# An antibody Fv against sirohydrochlorin cobaltochelatase

How does an antibody hold a surface that is both greasy and charged? Our site on bacterial sirohydrochlorin cobaltochelatase poses that problem. A helical stretch and a neighbouring strand present leucine, proline, methionine and tyrosine among acidic and basic side chains. Covering nonpolar surface is generally favourable, but taking water from a charge is costly unless a partner replaces it.

Here is the target: MKAVILLGHGSRVPGAGKDMGNVAQILKEKYTLDMVKTCHMSRLGPHFPETLAACVSEGANEVIVIPYFLNMGLHIRLDIPEMMQAEAEKYPDIKIIYGKHLGYDDSFADIIKKELTNLLN

And here is the starting Fv: VH: EVQLVQSGAEVKKPGSSVKVSCKASGGDFLQHAISWVRQAPGQGLEWMGGIYPILEVANYAQKFQGRVTITADESTSTAYMELSSLRSEDTAVYYCARSTLFPTNLDSWGQGTLVTVSS VL: NFMLTQPHSVSESPGKTVTISCTRSSGSITDNYVYWYQQRPGSAPTTVIYRNDKRPSGVPDRFSGSIDSSSNSASLTISGLKTEDEADYYCQSYDRSHRSIVFGGGTKLTVL

Predicted complex (target, then binder):
């Protein structure tokens, strides 16, 4: 079974992760994915250790981790390999694949255009 | 099966720089880290630093901070190590080596590049 | 960074057993996996033990790895020594606090 984990930065604001959660739900439904979970690097949970453990306990043998970041500062870039390595060593039989963070995509201009259109009317 | 092929031997003068390339083939370049390890004649292995190409971030051993720059080019699956302000004690064989992001085993090594620094 | 200390050289006769130690100077040897590499003259290193005690495909079962928490050390054991085992051997671990790879100083194995 394959699992997808969307990995966000995190926030002290309760409920701040709901947008990522909405994306995860759509990914699961629209693309018929077995398992899509969300977690955060810091602040309010869930965090990567317990989210990976949940994926494994629910039968995942392959986990795809996608950083849910538009921009990644230096500290986050250095922290991600350490965090993932520490947890991957607990589950040596689980294949973990790391995806590129969101970064640049023409579709982000389309998303901004929707908001711009609303404001210009 | 992964292969790491390095650029050829170089002879350099003190104070100059050297840039060694490491082309990876037969694997997923973005799912790995590339380390640079050197070995002076008759000496042991010394880690210089490494890069995570997918994260576009490099990390360096304290000893080499400020003198070494490690980069990667995803489009050519090639990592580079540049060492500046060369001295005679920088004469060594320079290896690139691959690890998975998880776990960190150096599971493939390039053939090595001899860099000789002499006046 | 912590240091990994190995004996400079060891020697033993064909058919005998040798153990090469790798002692960690600070922190615990169990904090990160230990890897062992064999290097013959003029060649790049190759892995003989990964993740403390596992052998890659193609490595003879006379090579084994172990961890001893009480002495804060790892060991590479080669039984049934053959002349082809004559090489340099390096242990390696990871230093999380400095985000760096640490090699032992290396051990020259001579098979007499």
């Amino acid at each position: 079974m394959k699992a997808v984990i969307l990995l966000g930065h995190g926030s002290r604001v309760p409920g701040a992760g709901k947008d990522m959660g909405n994306v995860a739900q759509i990914l699961k439904e629209k693309y018929t994915l077995d398992m899509v979970k969300t977690c955060h690097m810091s602040r309010l949970g869930p965090h990567f250790p317990e989210t990976l453990a949940a994926c494994v306990s629910e039968g995942a043998n392959e986990v795809i981790v996608i950083p849910y970041f538009l921009n990644m500062g230096l500290h986050i870039r250095l922290d991600i390999p350490e965090m993932m390595q520490a947890e991957a060593e607990k589950y040596p039989d689980i294949k973990i694949i790391y995806g590129k963070h969101l970064g640049y995509d023409d579709s982000f201009a389309d998303i901004i255009k929707k908001e711009l259109t609303n404001l210009l009317n | 099966e992964v292969q790491l092929v390095q650029s050829g031997a170089e002879v350099k003068k003190p104070g100059s720089s050297v840039k060694v390339s490491c082309k990876a083939s037969g694997g997923d370049f973005l799912q790995h880290a590339i380390s640079w390890v050197r070995q002076a004649p008759g000496q042991g292995l010394e880690w210089m630093g490494g890069i995570y190409p997918i994260l576009e971030v490099a990390n360096y051993a304290q000893k080499f901070q400020g003198r070494v720059t490690i980069t990667a080019d995803e489009s050519t699956s090639t990592a580079y190590m540049e060492l500046s302000s060369l001295r005679s004690e920088d004469t060594a064989v320079y290896y690139c080596a691959r690890s998975t992001l998880f776990p960190t085993n150096l599971d493939s090594w390039g053939q090595g590049t001899l860099v000789t620094v002499s006046s | 960074n912590f240091m990994l200390t190995q004996p400079h050289s060891v020697s033993e006769s064909p058919g005998k057993t040798v153990t090469i130690s790798c002692t960690r100077s600070s922190g615990s040897i169990t904090d990160n996996y230990v890897y062992w590499y064999q290097q013959r003259p003029g060649s790049a290193p190759t892995t003989v033990i990964y993740r403390n005690d596992k052998r890659p495909s193609g490595v003879p079962d006379r090579f084994s790895g172990s961890i001893d928490s009480s002495s804060n050390s790892a060991s590479l054991t080669i039984s049934g020594l053959k002349t082809e085992d004559e090489a340099d051997y390096y242990c390696q671990s990871y230093d999380r606090s400095h985000r760096s790879i640490v090699f032992g100083g290396g051990t020259k194995l001579t098979v007499l």

Antibody residues carry HC for the heavy chain or LC for the light chain, and numbering is sequential along each chain. Each design adds mutations to the best so far, the incumbent. Every structure and every shift in binding here comes from computation, with nothing measured.

## Around the target helix

We begin with HC Y52F, at a CDR-H2 tyrosine that rests on target P81. The predicted effect on target engagement is a reduction relative to the incumbent. The variant cannot be placed reliably on the target, so no contacts explain the cost of removing the hydroxyl.

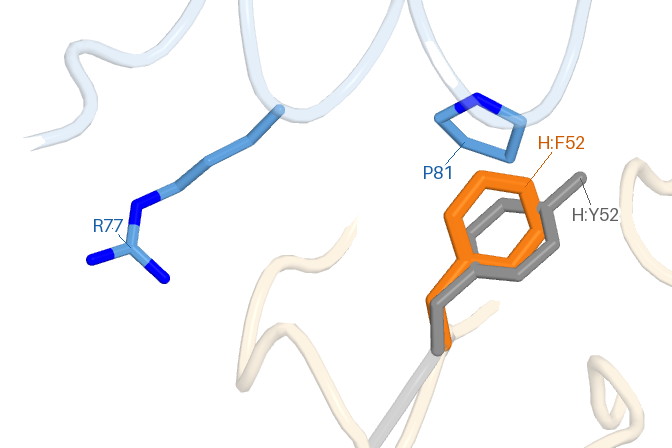
HC Y52F beside target R77 and P81, with the old side chain gray, the new one orange and target residues blue. Here and below, any dashes link polar atoms that lie close in one sampled model; only those that persist from model to model count as bonds in the text.

Next, LC R96N replaces a CDR-L3 arginine that forms a salt bridge with target E82. Here's what it does to this binder: it lowers predicted affinity. No trustworthy pose emerges. A short, neutral asparagine cannot make that bridge, which may matter in this setting.

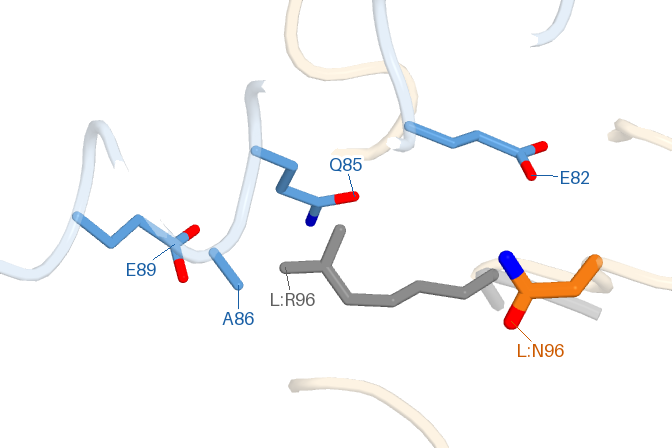
LC R96N with target E82, Q85, A86 and E89.

HC P103S + LC S100A changes both CDR3 loops, at residues with no lasting target contact. With the incumbent as the baseline, the pair raises predicted affinity, and both mutations are carried forward. Neither new residue holds the target, but HC L55 gains contact with target I80. Perhaps the loops settle differently, though we cannot credit either mutation alone.

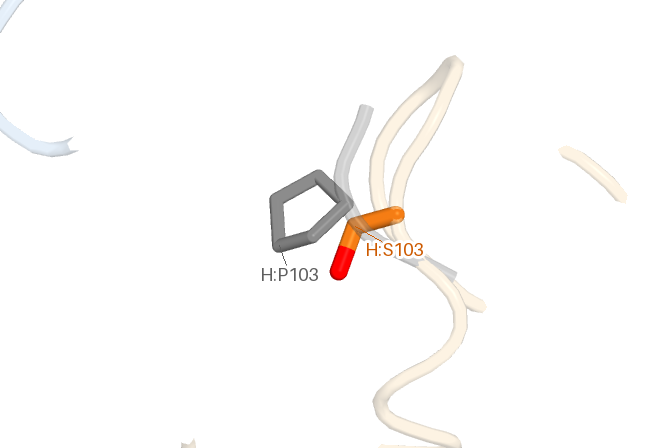
HC P103S, with no target residue near enough to draw.

HC V57D puts aspartate where a CDR-H2 valine lies against target R77 and L78. The modelled interaction loses a great deal of strength against the incumbent, and the pose is uncertain. You might expect an acid to welcome the nearby arginine. More likely, this spot needs nonpolar contact with the leucine and the arginine's hydrocarbon stem.

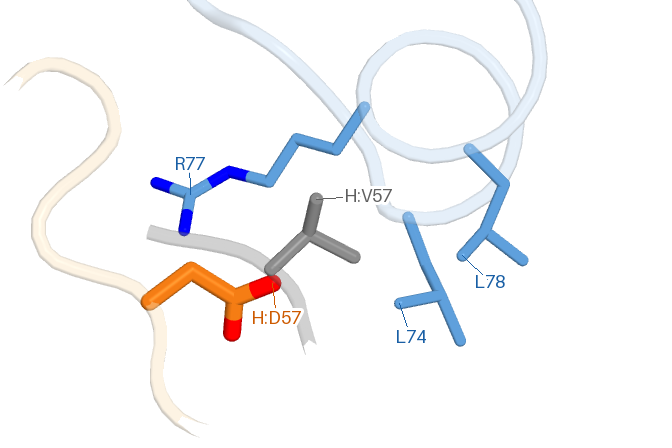
HC V57D with target L74, R77 and L78.

## The light-chain loops

LC N32T alters a CDR-L1 asparagine that only grazes target E89. Predicted engagement is comparable to the incumbent's, so the incumbent stays. Threonine makes no persistent contact, and there was probably little to lose.

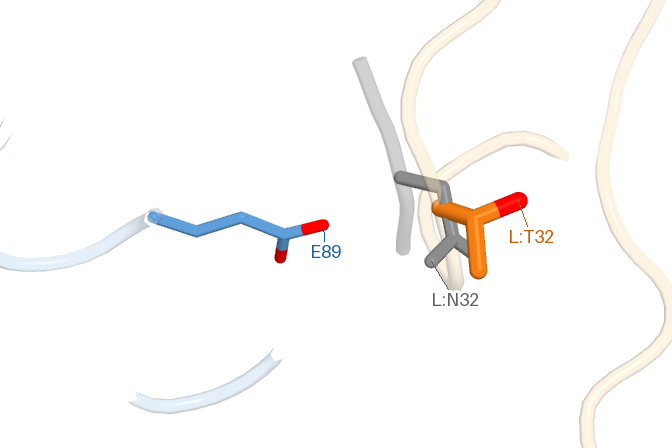
LC N32T near target E89.

LC P56A replaces a CDR-L2 proline with no stable target contact. Here's what that does: it leaves computed affinity about the same, and the mutation is not kept. Alanine finds no partner either, which fits a position outside the interface.

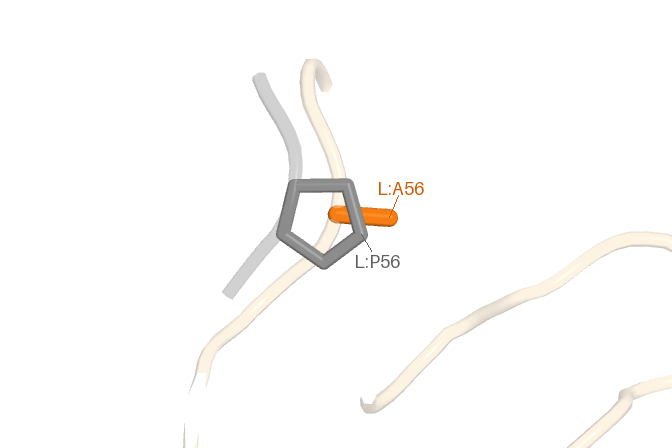
LC P56A, with no target residue in drawing range.

Now consider LC Y33R + LC Y94T. The first tyrosine lies against target E89 and hydrogen-bonds to its backbone, while the second touches and hydrogen-bonds to target E82. Against the incumbent, the pair lowers predicted affinity.

LC R33 preserves both interactions, but LC T94 loses its hold. The salt bridge to target E82 passes from LC R96, which still touches it, to LC R99, which also gains a hydrogen bond to the backbone of target L78. Losing LC Y94 is a plausible cause, but this design does not isolate it.

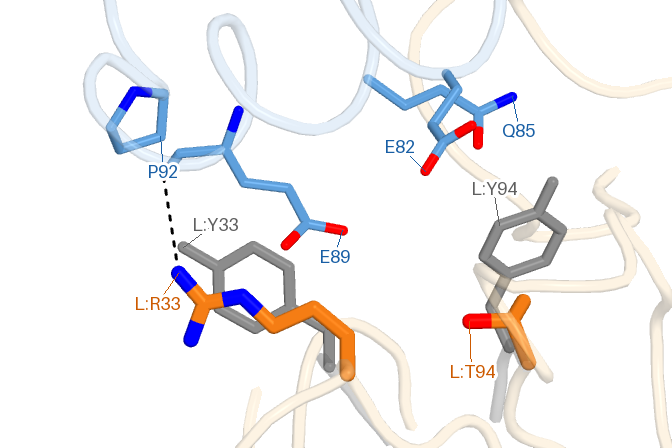
LC Y33R + LC Y94T with target E82, Q85, E89 and P92.

## The nonpolar patch and its surroundings

HC Y52M + HC L55F changes two residues that cover target P81. The leucine also meets target I80 and Y98 and makes a backbone hydrogen bond to target R77. The modelled interaction roughly keeps the strength of the incumbent, which stays. Both replacements preserve those contacts, although HC L101 loses touch with target Y98. The patch seems to tolerate this other pair of bulky, nonpolar side chains.

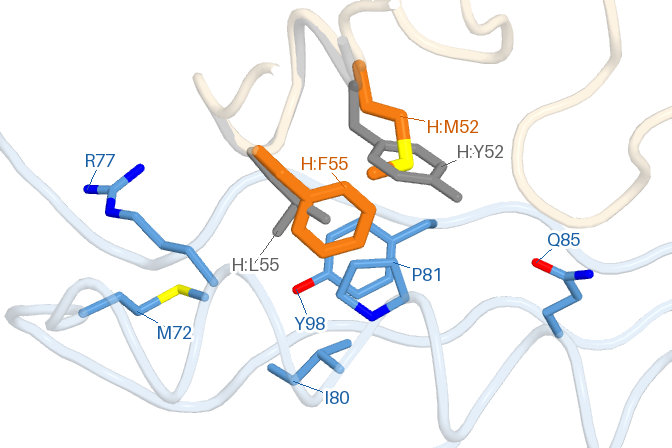
HC Y52M + HC L55F with target M72, R77, I80, P81, Q85 and Y98.

HC A33S adds a hydroxyl to a CDR-H1 alanine with no sustained target contact. Predicted engagement improves relative to the incumbent, so we carry this mutation forward. The serine has no regular target partner either. It might support the neighbouring loops, but the contacts do not explain the gain.

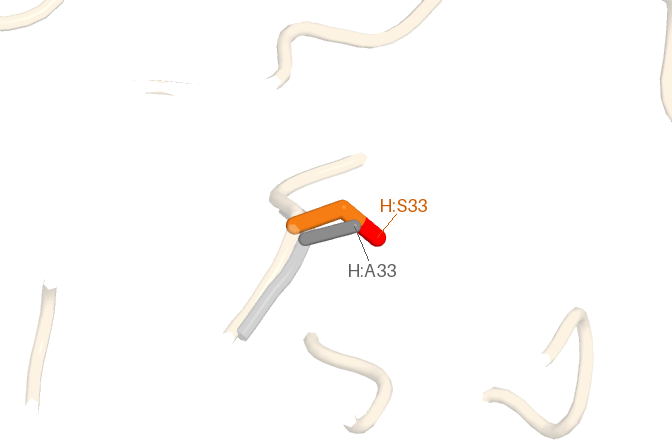
HC A33S, with no target residue close enough to show.

## The light-chain flank

LC P56A returns on this new incumbent, where the proline still has no lasting target contact. Here's what it does this time: expected affinity is essentially unchanged, and the proline stays. Alanine again remains clear of the target, presumably too remote to matter.

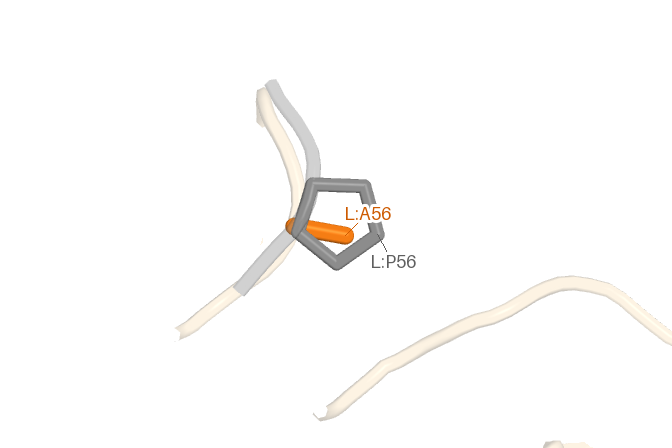
LC P56A, without any target residue near enough to appear.

In LC D31H + LC R96S, the aspartate being replaced just brushes target E89. The arginine by now forms salt bridges with target E82 and E89, hydrogen-bonds to the backbone of target E82 and leans on target A86. With the incumbent as the reference, predicted affinity stays near baseline, and the pair is not adopted.

LC H31 only skims target E89, as LC S96 does target E82. The contacts do not explain why so much can go at no clear cost. Asparagine fared worse earlier, so the choice of replacement, the accompanying histidine or the intervening mutations may matter.

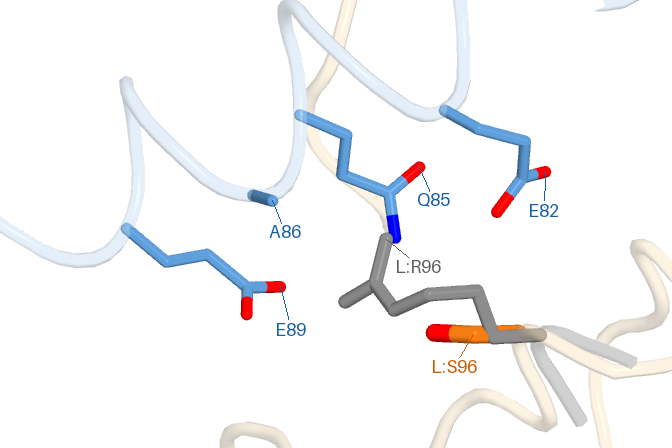
LC R96S with target E82, Q85, A86 and E89.

## The strand and the ends of the helical stretch

HC L101V shortens a CDR-H3 leucine that sits against target Y98. The modelled interaction loses strength against the incumbent. Valine keeps no steady hold on the target, suggesting that this position needs reach as well as nonpolar character.

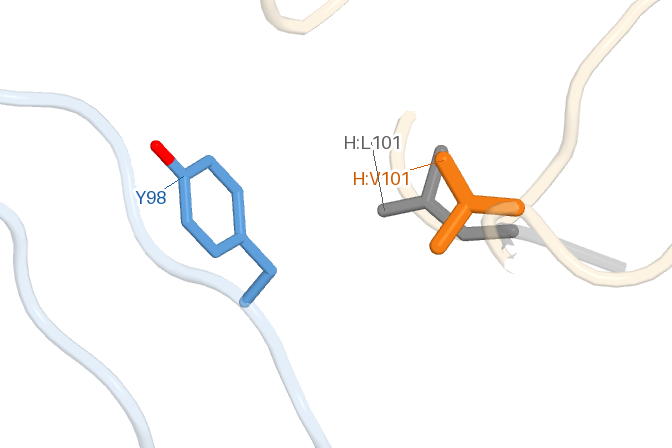
HC L101V beside target Y98.

HC V57I + LC Y33P changes the valine on target R77 and L78, along with the tyrosine that touches target E89 and bonds to its backbone. Computed engagement is comparable to the incumbent's, and neither mutation is retained. Isoleucine keeps the valine's contacts, consistent with a nonpolar preference there. Proline still touches target E89 but gives up the hydrogen bond. That bond may be worth little, or the two mutations may offset each other.

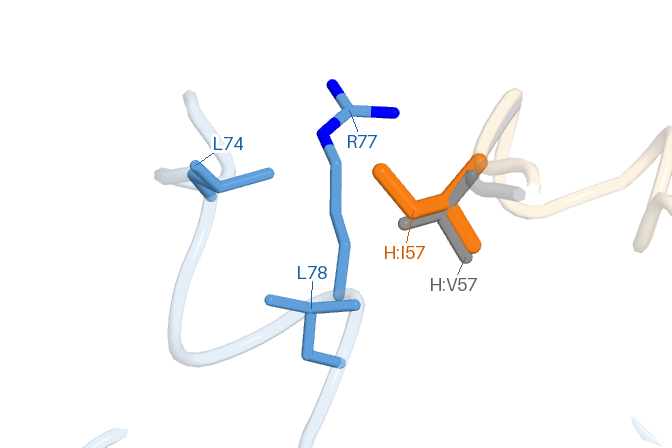
HC V57I with target L74, R77 and L78.

## CDR-H3 and the aromatic contacts

HC T100E introduces a negative charge at a CDR-H3 threonine with no persistent target contact. Here's what it does to the binder: it raises predicted affinity, and this design becomes the incumbent. Glutamate finds no stable partner on the target, so the contacts leave the gain unexplained. Loop shape or longer-range electrostatics could contribute.

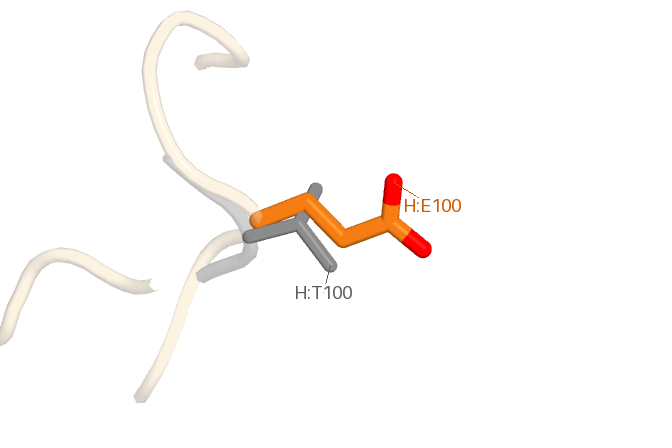
HC T100E, with no target residue close enough to include.

HC Y52F comes up again, with the tyrosine now both resting on target P81 and hydrogen-bonding to target Q85. Taking the incumbent as the baseline, predicted affinity holds about level, and tyrosine stays. Phenylalanine keeps the contact with target P81 and loses the bond. The same mutation scored as a loss in the starting design, so the hydroxyl's value apparently depends on its surroundings.

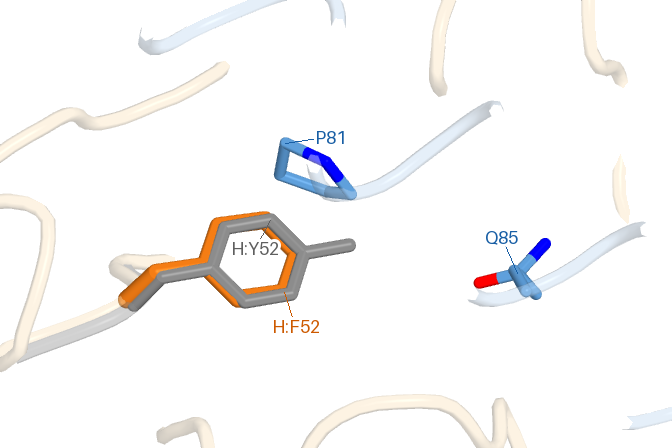
HC Y52F with target P81 and Q85.

HC Y52W + HC F102S changes that tyrosine together with a phenylalanine nestled against target P81, M84, Q85 and Y98. The modelled interaction is far weaker than the incumbent's. Tryptophan touches target P81 and M84 without the hydrogen bond, while serine scarcely reaches target Q85 and A88. Removing the phenyl ring probably leaves nonpolar surface uncovered, though the bulkier tryptophan may share responsibility.

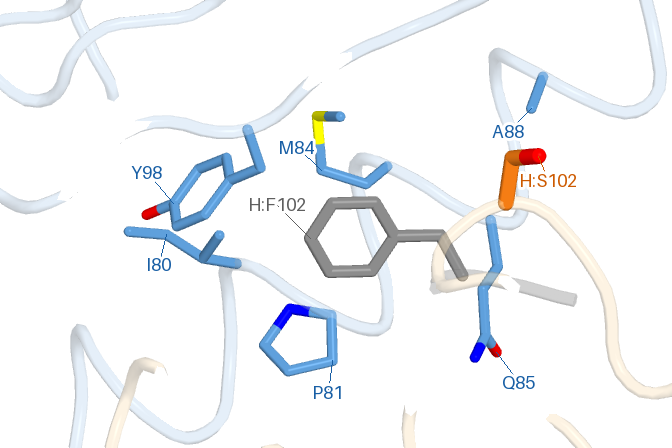
HC F102S with target I80, P81, M84, Q85, A88 and Y98.

## The whole interface

The best design overall is HC A33S + HC T100E + HC P103S + LC S100A. It is predicted to bind far better than the start, with moderate confidence in the modelled interface.

Its sequence is: VH: EVQLVQSGAEVKKPGSSVKVSCKASGGDFLQHSISWVRQAPGQGLEWMGGIYPILEVANYAQKFQGRVTITADESTSTAYMELSSLRSEDTAVYYCARSELFSTNLDSWGQGTLVTVSS VL: NFMLTQPHSVSESPGKTVTISCTRSSGSITDNYVYWYQQRPGSAPTTVIYRNDKRPSGVPDRFSGSIDSSSNSASLTISGLKTEDEADYYCQSYDRSHRAIVFGGGTKLTVL

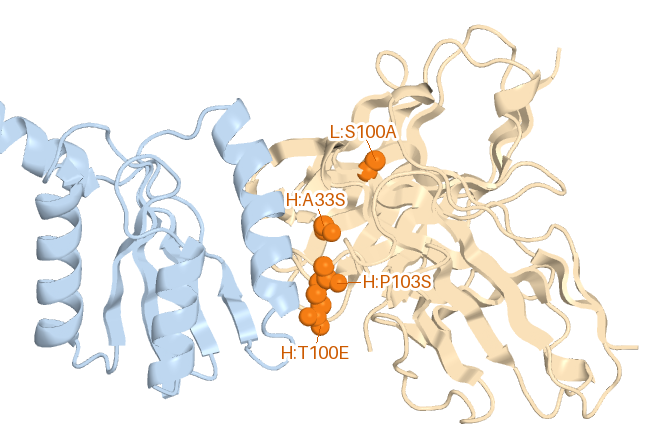
The final complex, with the target pale blue, the binder pale orange and side chains that differ from the start as orange spheres.

So what does this target want? The predictions favor a nonpolar heavy-chain centre: bulky side chains at HC 52 and HC 55 over target P81, an aliphatic one at HC 57, leucine's reach at HC 101 and probably an aromatic ring at HC 102. HC Q31, HC I54 and HC E74 hold the target from Y98 to K100, though none was varied.

On the light chain, the favored design meets target D79, E82 and E89 with tyrosines at LC 33 and LC 94 and arginines at LC 96 and LC 99. Of these, LC 33 and LC 96 appear replaceable in some combinations.

The predictions argue against an acid at HC 57, valine at HC 101, and the paired mutations that shrink HC F102 or LC Y94. They favor preserving the contacting core while varying the loop residues beside it, since every predicted gain here comes from positions with no lasting target contact of their own.